# Reading a nanobody interface with UPF0102 protein MCA0184

The target, UPF0102 protein MCA0184 from Pseudomonadota: MAVSGSHRPLTGPQAESWTAEYLTARGLRLIERNYRCRLGEIDLVMAEGATLVFVEVRYRSGKRYGGALASVDRHKCRRLLATAQHYMVEHRVTGAVRLDVVAVSPGAAGPQAEWIRNAIEAQ

The starting binder, a nanobody: QLQLVESGGGLVQAGGSMRLSCAASGTSSIFLMGWHRQAPGKQRELVAQIGSGATNYDDSVKGRFTISRDNTKNTVYLQMNSLKVEDTAVYYCAAFLYTSLGRWYWGQGTQVTVSS

The two are predicted to dock like this:
């Protein structure tokens, strides 16, 4: 039957890599990982067509308290938005932009994702 | 609704200076502001952007143009020095308002004409 190692928890970087593959399979293109500035970090920068997509990856280690969006507090949202703003200036972004959250959790058949498109807004 | 009002354009001699202003009204939360320009027969191009204490400039204007922002007035400025005939264009103020739509908003544009 199942081997004990088939349900090993992902590390943060492994969850990010898994998420990049998950989103790529769904039509997004990876531009950059782990963008950093003094204001914070963005886990994945991706594109869906002409739209630039900033992705926050959240990994739950097995406890189920609320959904993916419930774990992103107001201060984290402000840091993500400021970091995205910094990216947009630095890379001369002039097109459409959104911020998504992907919550990754363990599952019987491997990792599972809850993908919340346009999860974080400035207002 | 976000509204952008440009001012400061006009005619200037090559080598001269000009300052453009763009006042934003209708919201207190503008994410990014910047300036674009469109010369006759060309596509609109980014000139400068400002946000989160960072600035970026097109290579053709670096060292000559300076973008700045007064957040207390929701106003962005473009100081243009050492102007060249090639800088002749309609200059557009742009603002990014990150809401559920994540859209750019544009002013009506102001003509800058640099004569030799």
């Amino acid at each position: 039957m199942a081997v004990s190692g088939s349900h090993r928890p992902l590390t943060g970087p492994q969850a990010e890599s898994w998420t990049a593959e998950y989103l790529t399979a769904r039509g997004l293109r990876l531009i950059e990982r782990n963008y950093r500035c003094r204001l914070g970090e963005i886990d994945l920068v991706m594109a869906e067509g002409a739209t630039l997509v900033f992705v926050e990856v959240r990994y739950r280690s097995g406890k189920r308290y609320g959904g993916a969006l419930a774990s992103v507090d107001r201060h984290k949202c402000r840091r993500l938005l400021a970091t995205a703003q910094h990216y947009m200036v630095e890379h001369r972004v002039t097109g459409a932009v959104r911020l998504d959250v992907v919550a990754v959790s363990p599952g019987a058949a491997g990792p599972q994702a809850e993908w919340i498109r346009n999860a974080i807004e400035a207002q | 609704q976000l509204q952008l009002v440009e001012s400061g354009g006009g005619l200037v001699q090559a080598g001269g200076s000009m300052r453009l202003s763009c006042a934003a009204s209708g919201t207190s939360s503008i994410f990014l502001m910047g300036w674009h320009r469109q010369a006759p027969g060309k596509q609109r191009e980014l000139v400068a952007q400002i946000g989160s204490g960072a600035t970026n400039y097109d290579d053709s204007v670096k060292g000559r143009f300076t973008i700045s922002r007064d957040n207390t007035k929701n106003t962005v400025y473009l100081q243009m020095n050492s102007l060249k005939v090639e800088d002749t264009a309609v200059y557009y103020c742009a603002a990014f308002l990150y809401t559920s739509l994540g859209r750019w908003y544009w002013g009506q544009g102001t003509q800058v004409t640099v004569s030799s």

The site spans a target helix bearing Leu81, Gln85, Met88 and Val89, the loop from Arg92 to Gly95, a strand carrying Val97 and Leu99, and the tail around Glu121 and Ala122. The binder meets it with three loops, CDR1 to CDR3, and part of its framework. All structures and outcomes here are computed rather than measured, so read every effect on binding as a prediction.

Each round makes substitutions in the parent sequence, the best binder so far. Residues are numbered sequentially along each chain, not by an antibody scheme.

## Round 1

What happens with isoleucine in place of Leu32 in CDR1 and methionine in place of Gly51 in CDR2?

Result: The variant scores below the parent sequence and has no reliable pose. In the parent, Leu32 rests against target Gln85, Met88 and Val89, while Gly51 grazes the same helix. Methionine may not fit there, though either substitution could be responsible.

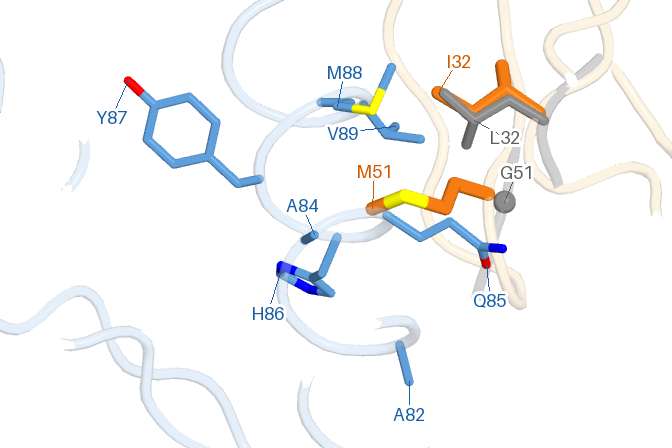
Binder Ile32 and Met51 overlaid on the parent pose near target Gln85, Met88 and Val89, with old side chains gray, new ones orange and target residues blue. Only one of the repeated predictions is pictured each time, with dashes for its possible hydrogen bonds; the text goes by what most predictions agree on, which may be fewer bonds.

## Round 2

How does the binder fare with proline in place of Gly51 and, in CDR3, aspartate in place of Ser100?

Result: This pair scores below the parent. Ser100 originally makes a backbone hydrogen bond to target Asn118, but the variant cannot be placed with confidence. Proline may forbid a backbone shape that glycine allows, and the added charge could also matter.

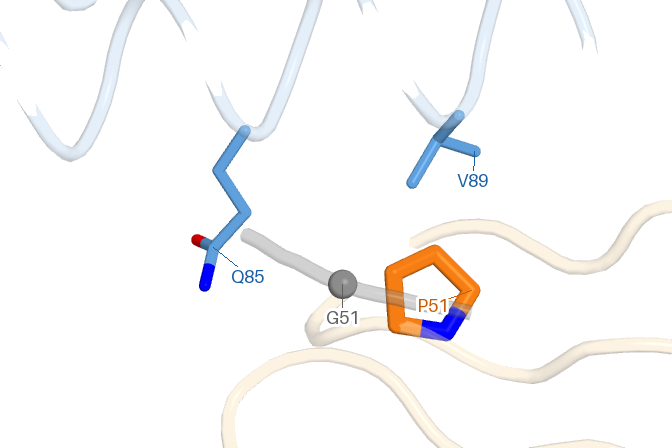
Proline in place of binder Gly51, with target Gln85 and Val89.

## Round 3

What about valine in place of Ser29 in CDR1 and histidine in place of Thr99 in CDR3?

Result: It scores about level with the parent, which stays. Valine settles against target Gln123, which serine only brushed. Histidine loses threonine's faint contacts with the target's tail, and binder Tyr98 loses its backbone hydrogen bond with target Ala122. These changes may offset each other.

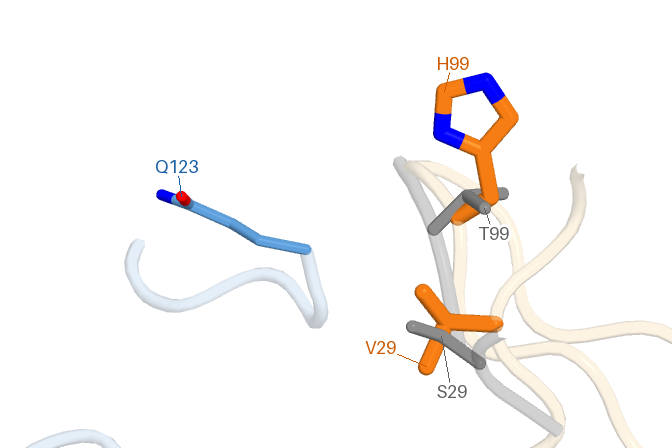
The binder's His99 and Val29 substitutions, with target Gln123.

## Round 4

What follows from methionine in place of Gly51 and tryptophan in place of Asn56 in CDR2, plus leucine in place of Gly102 in CDR3?

Result: The trio scores below the parent, with no dependable pose. The parent's Asn56 hydrogen-bonds to target Arg92 and the backbone of Val89 and Glu90, a pattern tryptophan is unlikely to reproduce. Both glycines lie close to the target, so crowding is also possible.

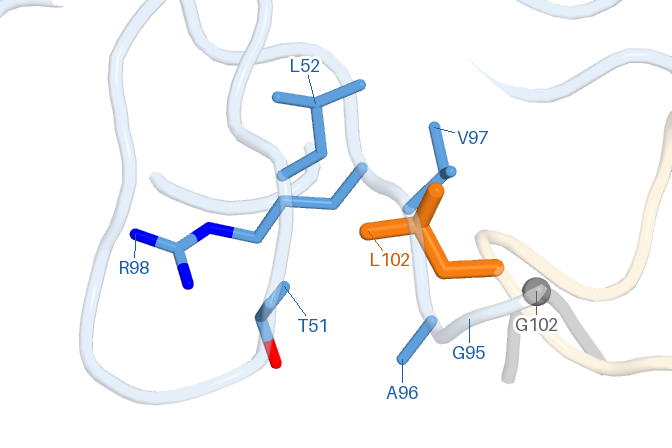
Leucine in place of binder Gly102, overlaid on the parent pose near target Ala96, Val97 and Arg98.

## Round 5

Where does the design land with histidine in place of Gly51 and isoleucine in place of Tyr98 in CDR3?

Result: It scores below the parent, and its pose is uncertain. Tyr98 lies against target Leu81, Val97, Leu99 and their neighbors, and hydrogen-bonds to the target backbone. Isoleucine may be too short to cover that patch, or histidine too large for position 51.

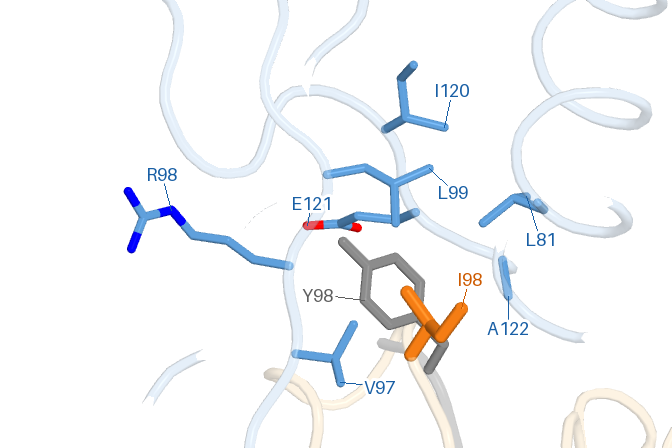
Isoleucine in place of binder Tyr98, overlaid on the parent pose near target Leu81, Val97, Leu99 and Ala122.

## Round 6

What happens with glutamate in place of Ser29 and proline in place of Phe31 in CDR1, plus threonine in place of Gly102?

Result: This variant scores far above the parent and becomes the new parent sequence. The contacts do not readily explain why. Glu29 has no steady partner, Pro31 gives up phenylalanine's packing against target Leu81, Gln85 and Met88, and Thr102 only skims the target.

Elsewhere, binder Ile30 gains a backbone hydrogen bond to target Gln85, and binder Gln49 meets target Val89. Binder Tyr98 reaches target Ala84 but loses its hold on target Arg98 and its hydrogen bonds to Leu99 and Ile120. The loops may have resettled, but no single substitution earns the credit.

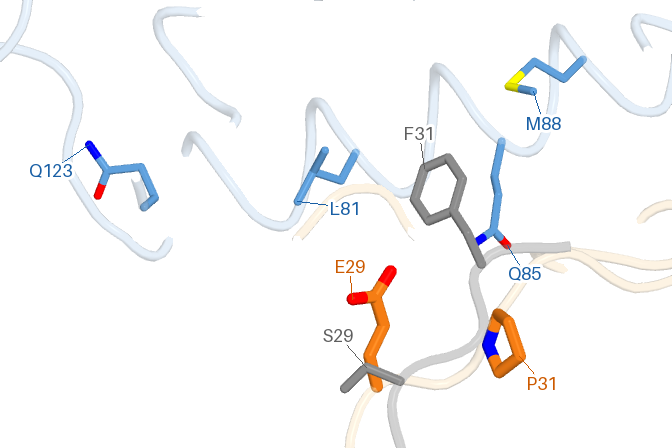
The binder's Pro31 and Glu29 substitutions, with target Leu81, Gln85, Met88 and Gln123.

## Round 7

How about valine in place of Ile30 in CDR1, with tyrosine in place of Gln49 and valine in place of Thr55 in CDR2?

Result: Together they score below the parent. Both valines keep their predecessors' contacts. Tyr49 preserves the hydrogen bond to the backbone of target Val93 and packs more widely, but binder framework residues His36 and Leu46 lose contact with target Thr94. The larger ring may nudge that target loop away.

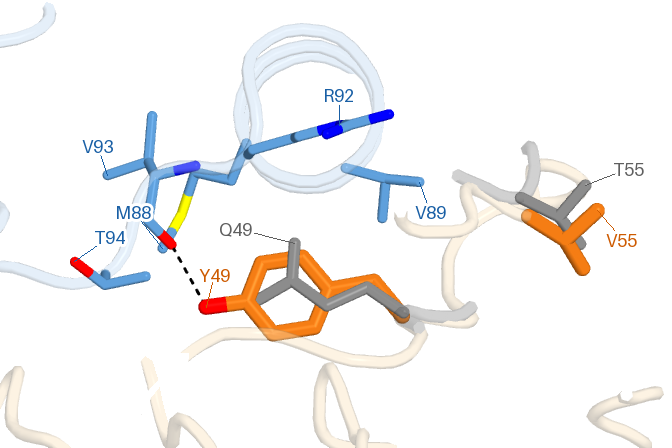
The binder's Tyr49 and Val55 substitutions, with target Val89, Arg92, Val93 and Thr94.

## Round 8

What comes of lysine in place of Gln49 and valine in place of Ala54, both in CDR2?

Result: The design scores far below the parent and lacks a trustworthy pose. Lysine replaces a neutral partner for the backbone of target Val93 with a positive charge, which target Arg92 might repel. Ala54 sits against target His86 and Val89, where branched valine may be cramped.

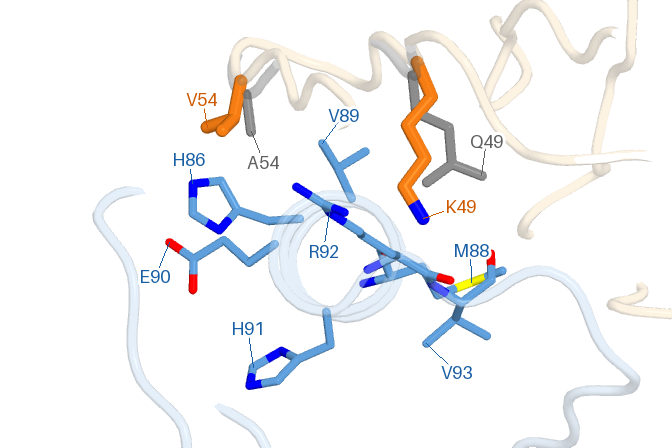
Binder Lys49 and Val54 overlaid on the parent pose near target His86, Val89, Arg92 and Val93.

## Round 9

What if CDR3 carries asparagine in place of Ser100 and glycine in place of Thr102?

Result: The pair scores above the parent, and both substitutions carry forward. Asn100 lightly touches target Glu121, whereas serine had no lasting contact. The restored Gly102 still brushes target Val97 but leaves Glu121. Such small shifts hardly explain the gain, though both residues can ease tight backbone turns.

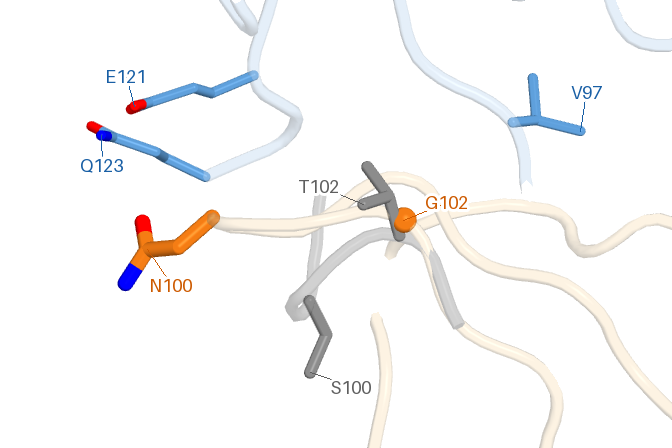
The binder's Gly102 and Asn100 substitutions, with target Val97, Glu121 and Gln123.

## Round 10

How does the binder respond to tyrosine in place of Leu32 and isoleucine in place of Gly51?

Result: It scores far below the parent, with no convincing pose. Leu32 already fits against target Gln85, Met88 and Val89, and Gly51 borders that surface. Enlarging both plausibly leaves too little room for the helix.

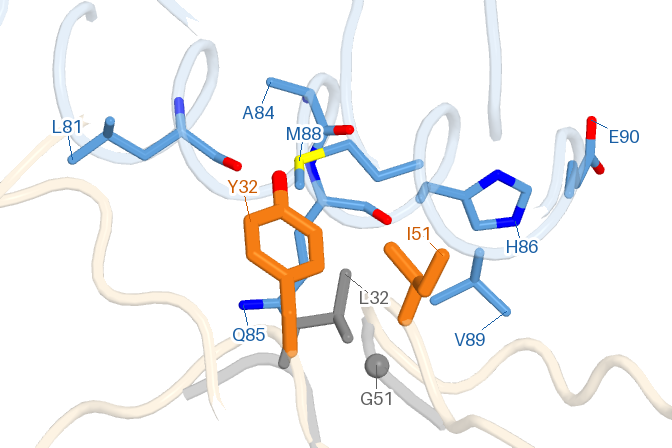
Binder Tyr32 and Ile51 overlaid on the parent pose near target Gln85, His86, Met88 and Val89.

## Round 11

What is the effect of tyrosine in place of Glu29, phenylalanine in place of Tyr98 and isoleucine in place of Gly102?

Result: Variant and parent score about the same, so the parent remains. Tyr29 leans on target Ala122 as glutamate did. Phe98 keeps target Leu81, Ala84 and Val97 while trading Leu99 for Phe54 and Met88, suggesting that the ring matters more than the hydroxyl. Ile102 adds packing against target Arg98 without evident net benefit.

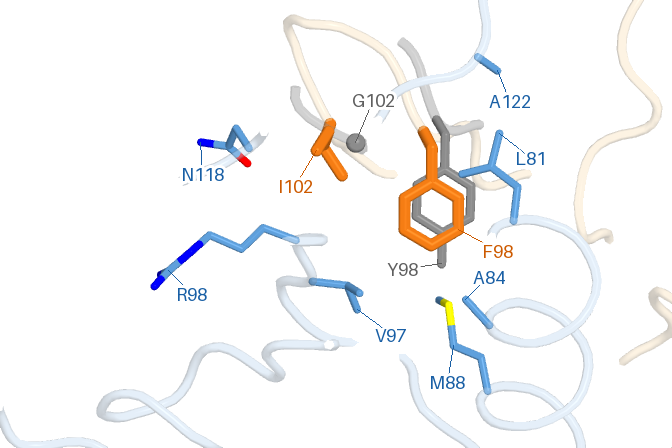
The binder's Phe98 and Ile102 substitutions, with target Leu81, Met88, Val97 and Arg98.

## Round 12

What about phenylalanine in place of Asn56 and threonine in place of Tyr98?

Result: This combination scores far below the parent. Phe56 still touches target Arg92 but loses asparagine's hydrogen bonds. Thr98 retains target Leu81 and Leu99 while losing Ala84 and Val97. The framework also parts from target Thr94, and a new backbone hydrogen bond from binder Gly53 to target His86 apparently cannot compensate.

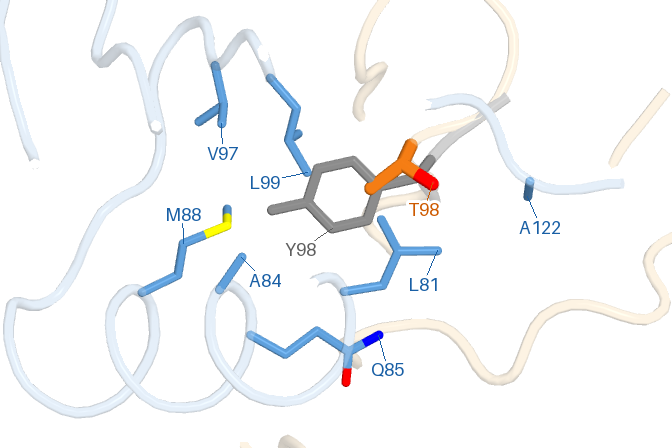
Threonine in place of binder Tyr98, with target Leu81, Ala84, Val97 and Leu99.

## Round 13

Where do arginine in place of Gly51 and leucine in place of Asn56 leave the design?

Result: It scores far below the parent and cannot be positioned reliably. Leucine is close to asparagine in size, but its side chain cannot hydrogen-bond to the backbone of target Val89 and Glu90. Arginine adds bulk and charge where glycine skirted the helix. Either could account for the drop.

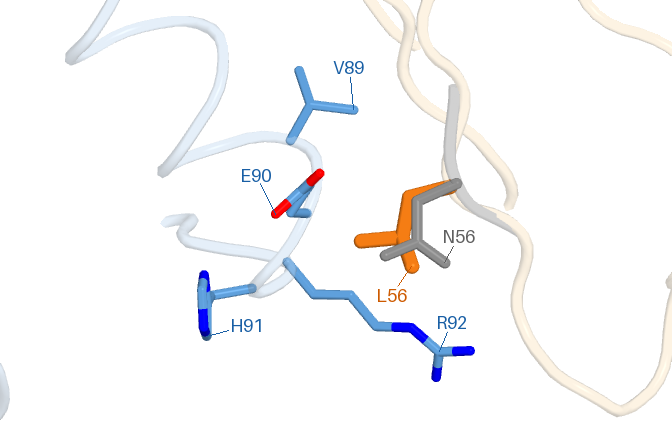
Leucine in place of binder Asn56, overlaid on the parent pose near target Val89, Glu90 and Arg92.

## Round 14

What happens with phenylalanine in place of Pro31 and, in CDR3, glutamate in place of Trp104?

Result: Scoring above the parent, this variant takes its place. Where proline only grazed target Gln85, Phe31 again covers Leu81, Gln85 and Met88 and takes over binder Ile30's backbone hydrogen bond. Glu104 keeps tryptophan's packing against target Thr94 and its bond to the Gly95 backbone, but not its bond to Thr94.

Binder Asp58 also gains a salt bridge with target Arg92, while binder Leu32 retains only target Met88. Renewed aromatic packing may help, but the two substitutions' effects cannot be separated.

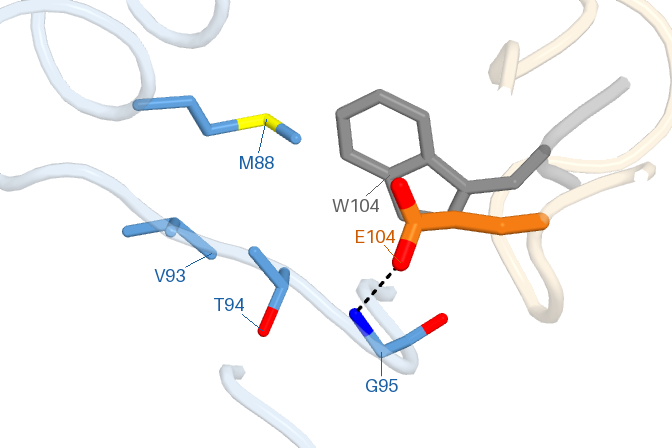
Glutamate in place of binder Trp104, with target Met88, Val93, Thr94 and Gly95.

## Round 15

How does the design fare with tyrosine in place of Phe31 and serine in place of Tyr98?

Result: The pair scores far below the parent, leaving the pose unresolved. Both original rings press against target Leu81. Serine removes much of that nonpolar cover, and tyrosine may bury a hydroxyl against the helix, so either could be costly.

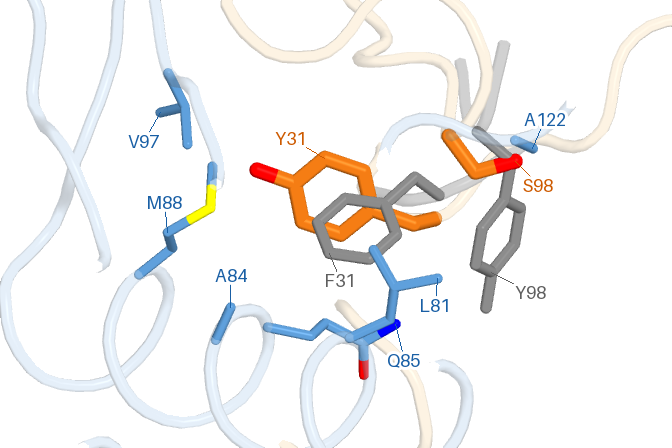
Binder Tyr31 and Ser98 overlaid on the parent pose near target Leu81, Gln85, Met88 and Ala122.

## Round 16

What follows from serine in place of Asn56 and arginine in place of Asp58, both in CDR2?

Result: The variant scores roughly even with the parent, which is kept. Ser56 still packs against target Val89 and hydrogen-bonds to its backbone, though it loses Glu90 and Arg92. Arg58 replaces the salt bridge to target Arg92 with a pairing of like charges, so that bridge appears dispensable here.

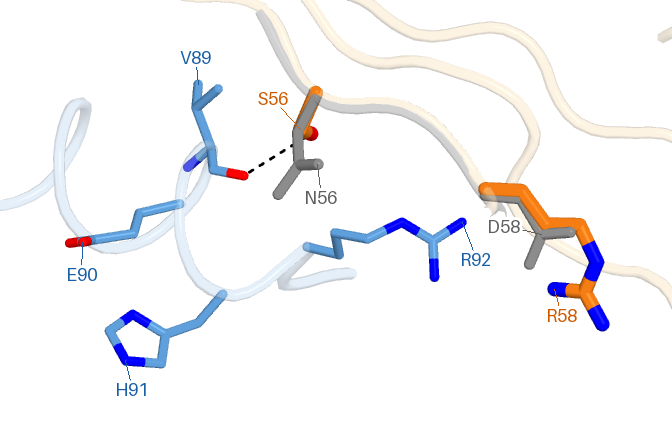
The binder's Ser56 and Arg58 substitutions, with target Val89, Glu90, His91 and Arg92.

## What this target wants from a binder

The best design comes from round 14: QLQLVESGGGLVQAGGSMRLSCAASGTSEIFLMGWHRQAPGKQRELVAQIGSGATNYDDSVKGRFTISRDNTKNTVYLQMNSLKVEDTAVYYCAAFLYTNLGREYWGQGTQVTVSS

It scores far above the start and has a confidently predicted interface. It carries glutamate in place of Ser29, asparagine in place of Ser100 and glutamate in place of Trp104, none tested alone. Positions 31 and 102 have returned to their starting residues.

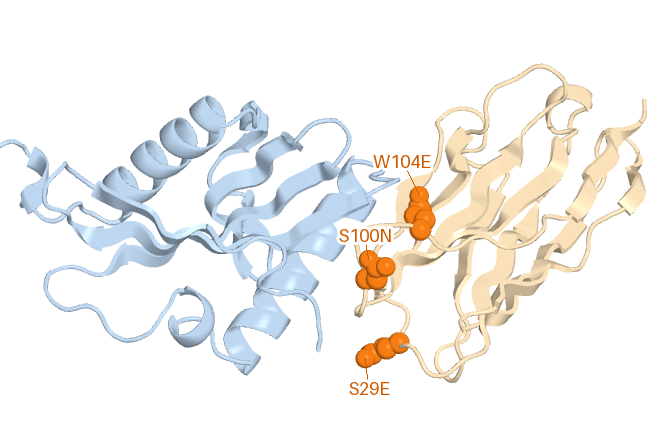
The whole complex, with the target pale blue, the binder pale orange and side chains that differ from the start as orange spheres.

The predictions favor nonpolar cover for target Leu81, Met88 and Val97, supplied by binder Phe31, Leu32, Phe96, Tyr98 and Leu101. Position 98 appears to need an aromatic ring, either tyrosine or phenylalanine, whereas position 31 also accommodates proline.

Along the target backbone from Val89 to Gly95, they favor hydrogen-bonding partners: glutamine at binder position 49, a small polar residue such as asparagine or serine at 56, and glutamate or tryptophan at 104. Framework packing against target Thr94 seems worth preserving, while binder positions 29, 58 and 102 look more permissive.

Finally, the predictions favor keeping binder Gly51, since every variant replacing it scores below its parent, although always alongside other substitutions. With the same caution, they argue against extra bulk at 32 or 54, tyrosine or lysine at 49, hydrophobic residues at 56 and loss of the ring at 98.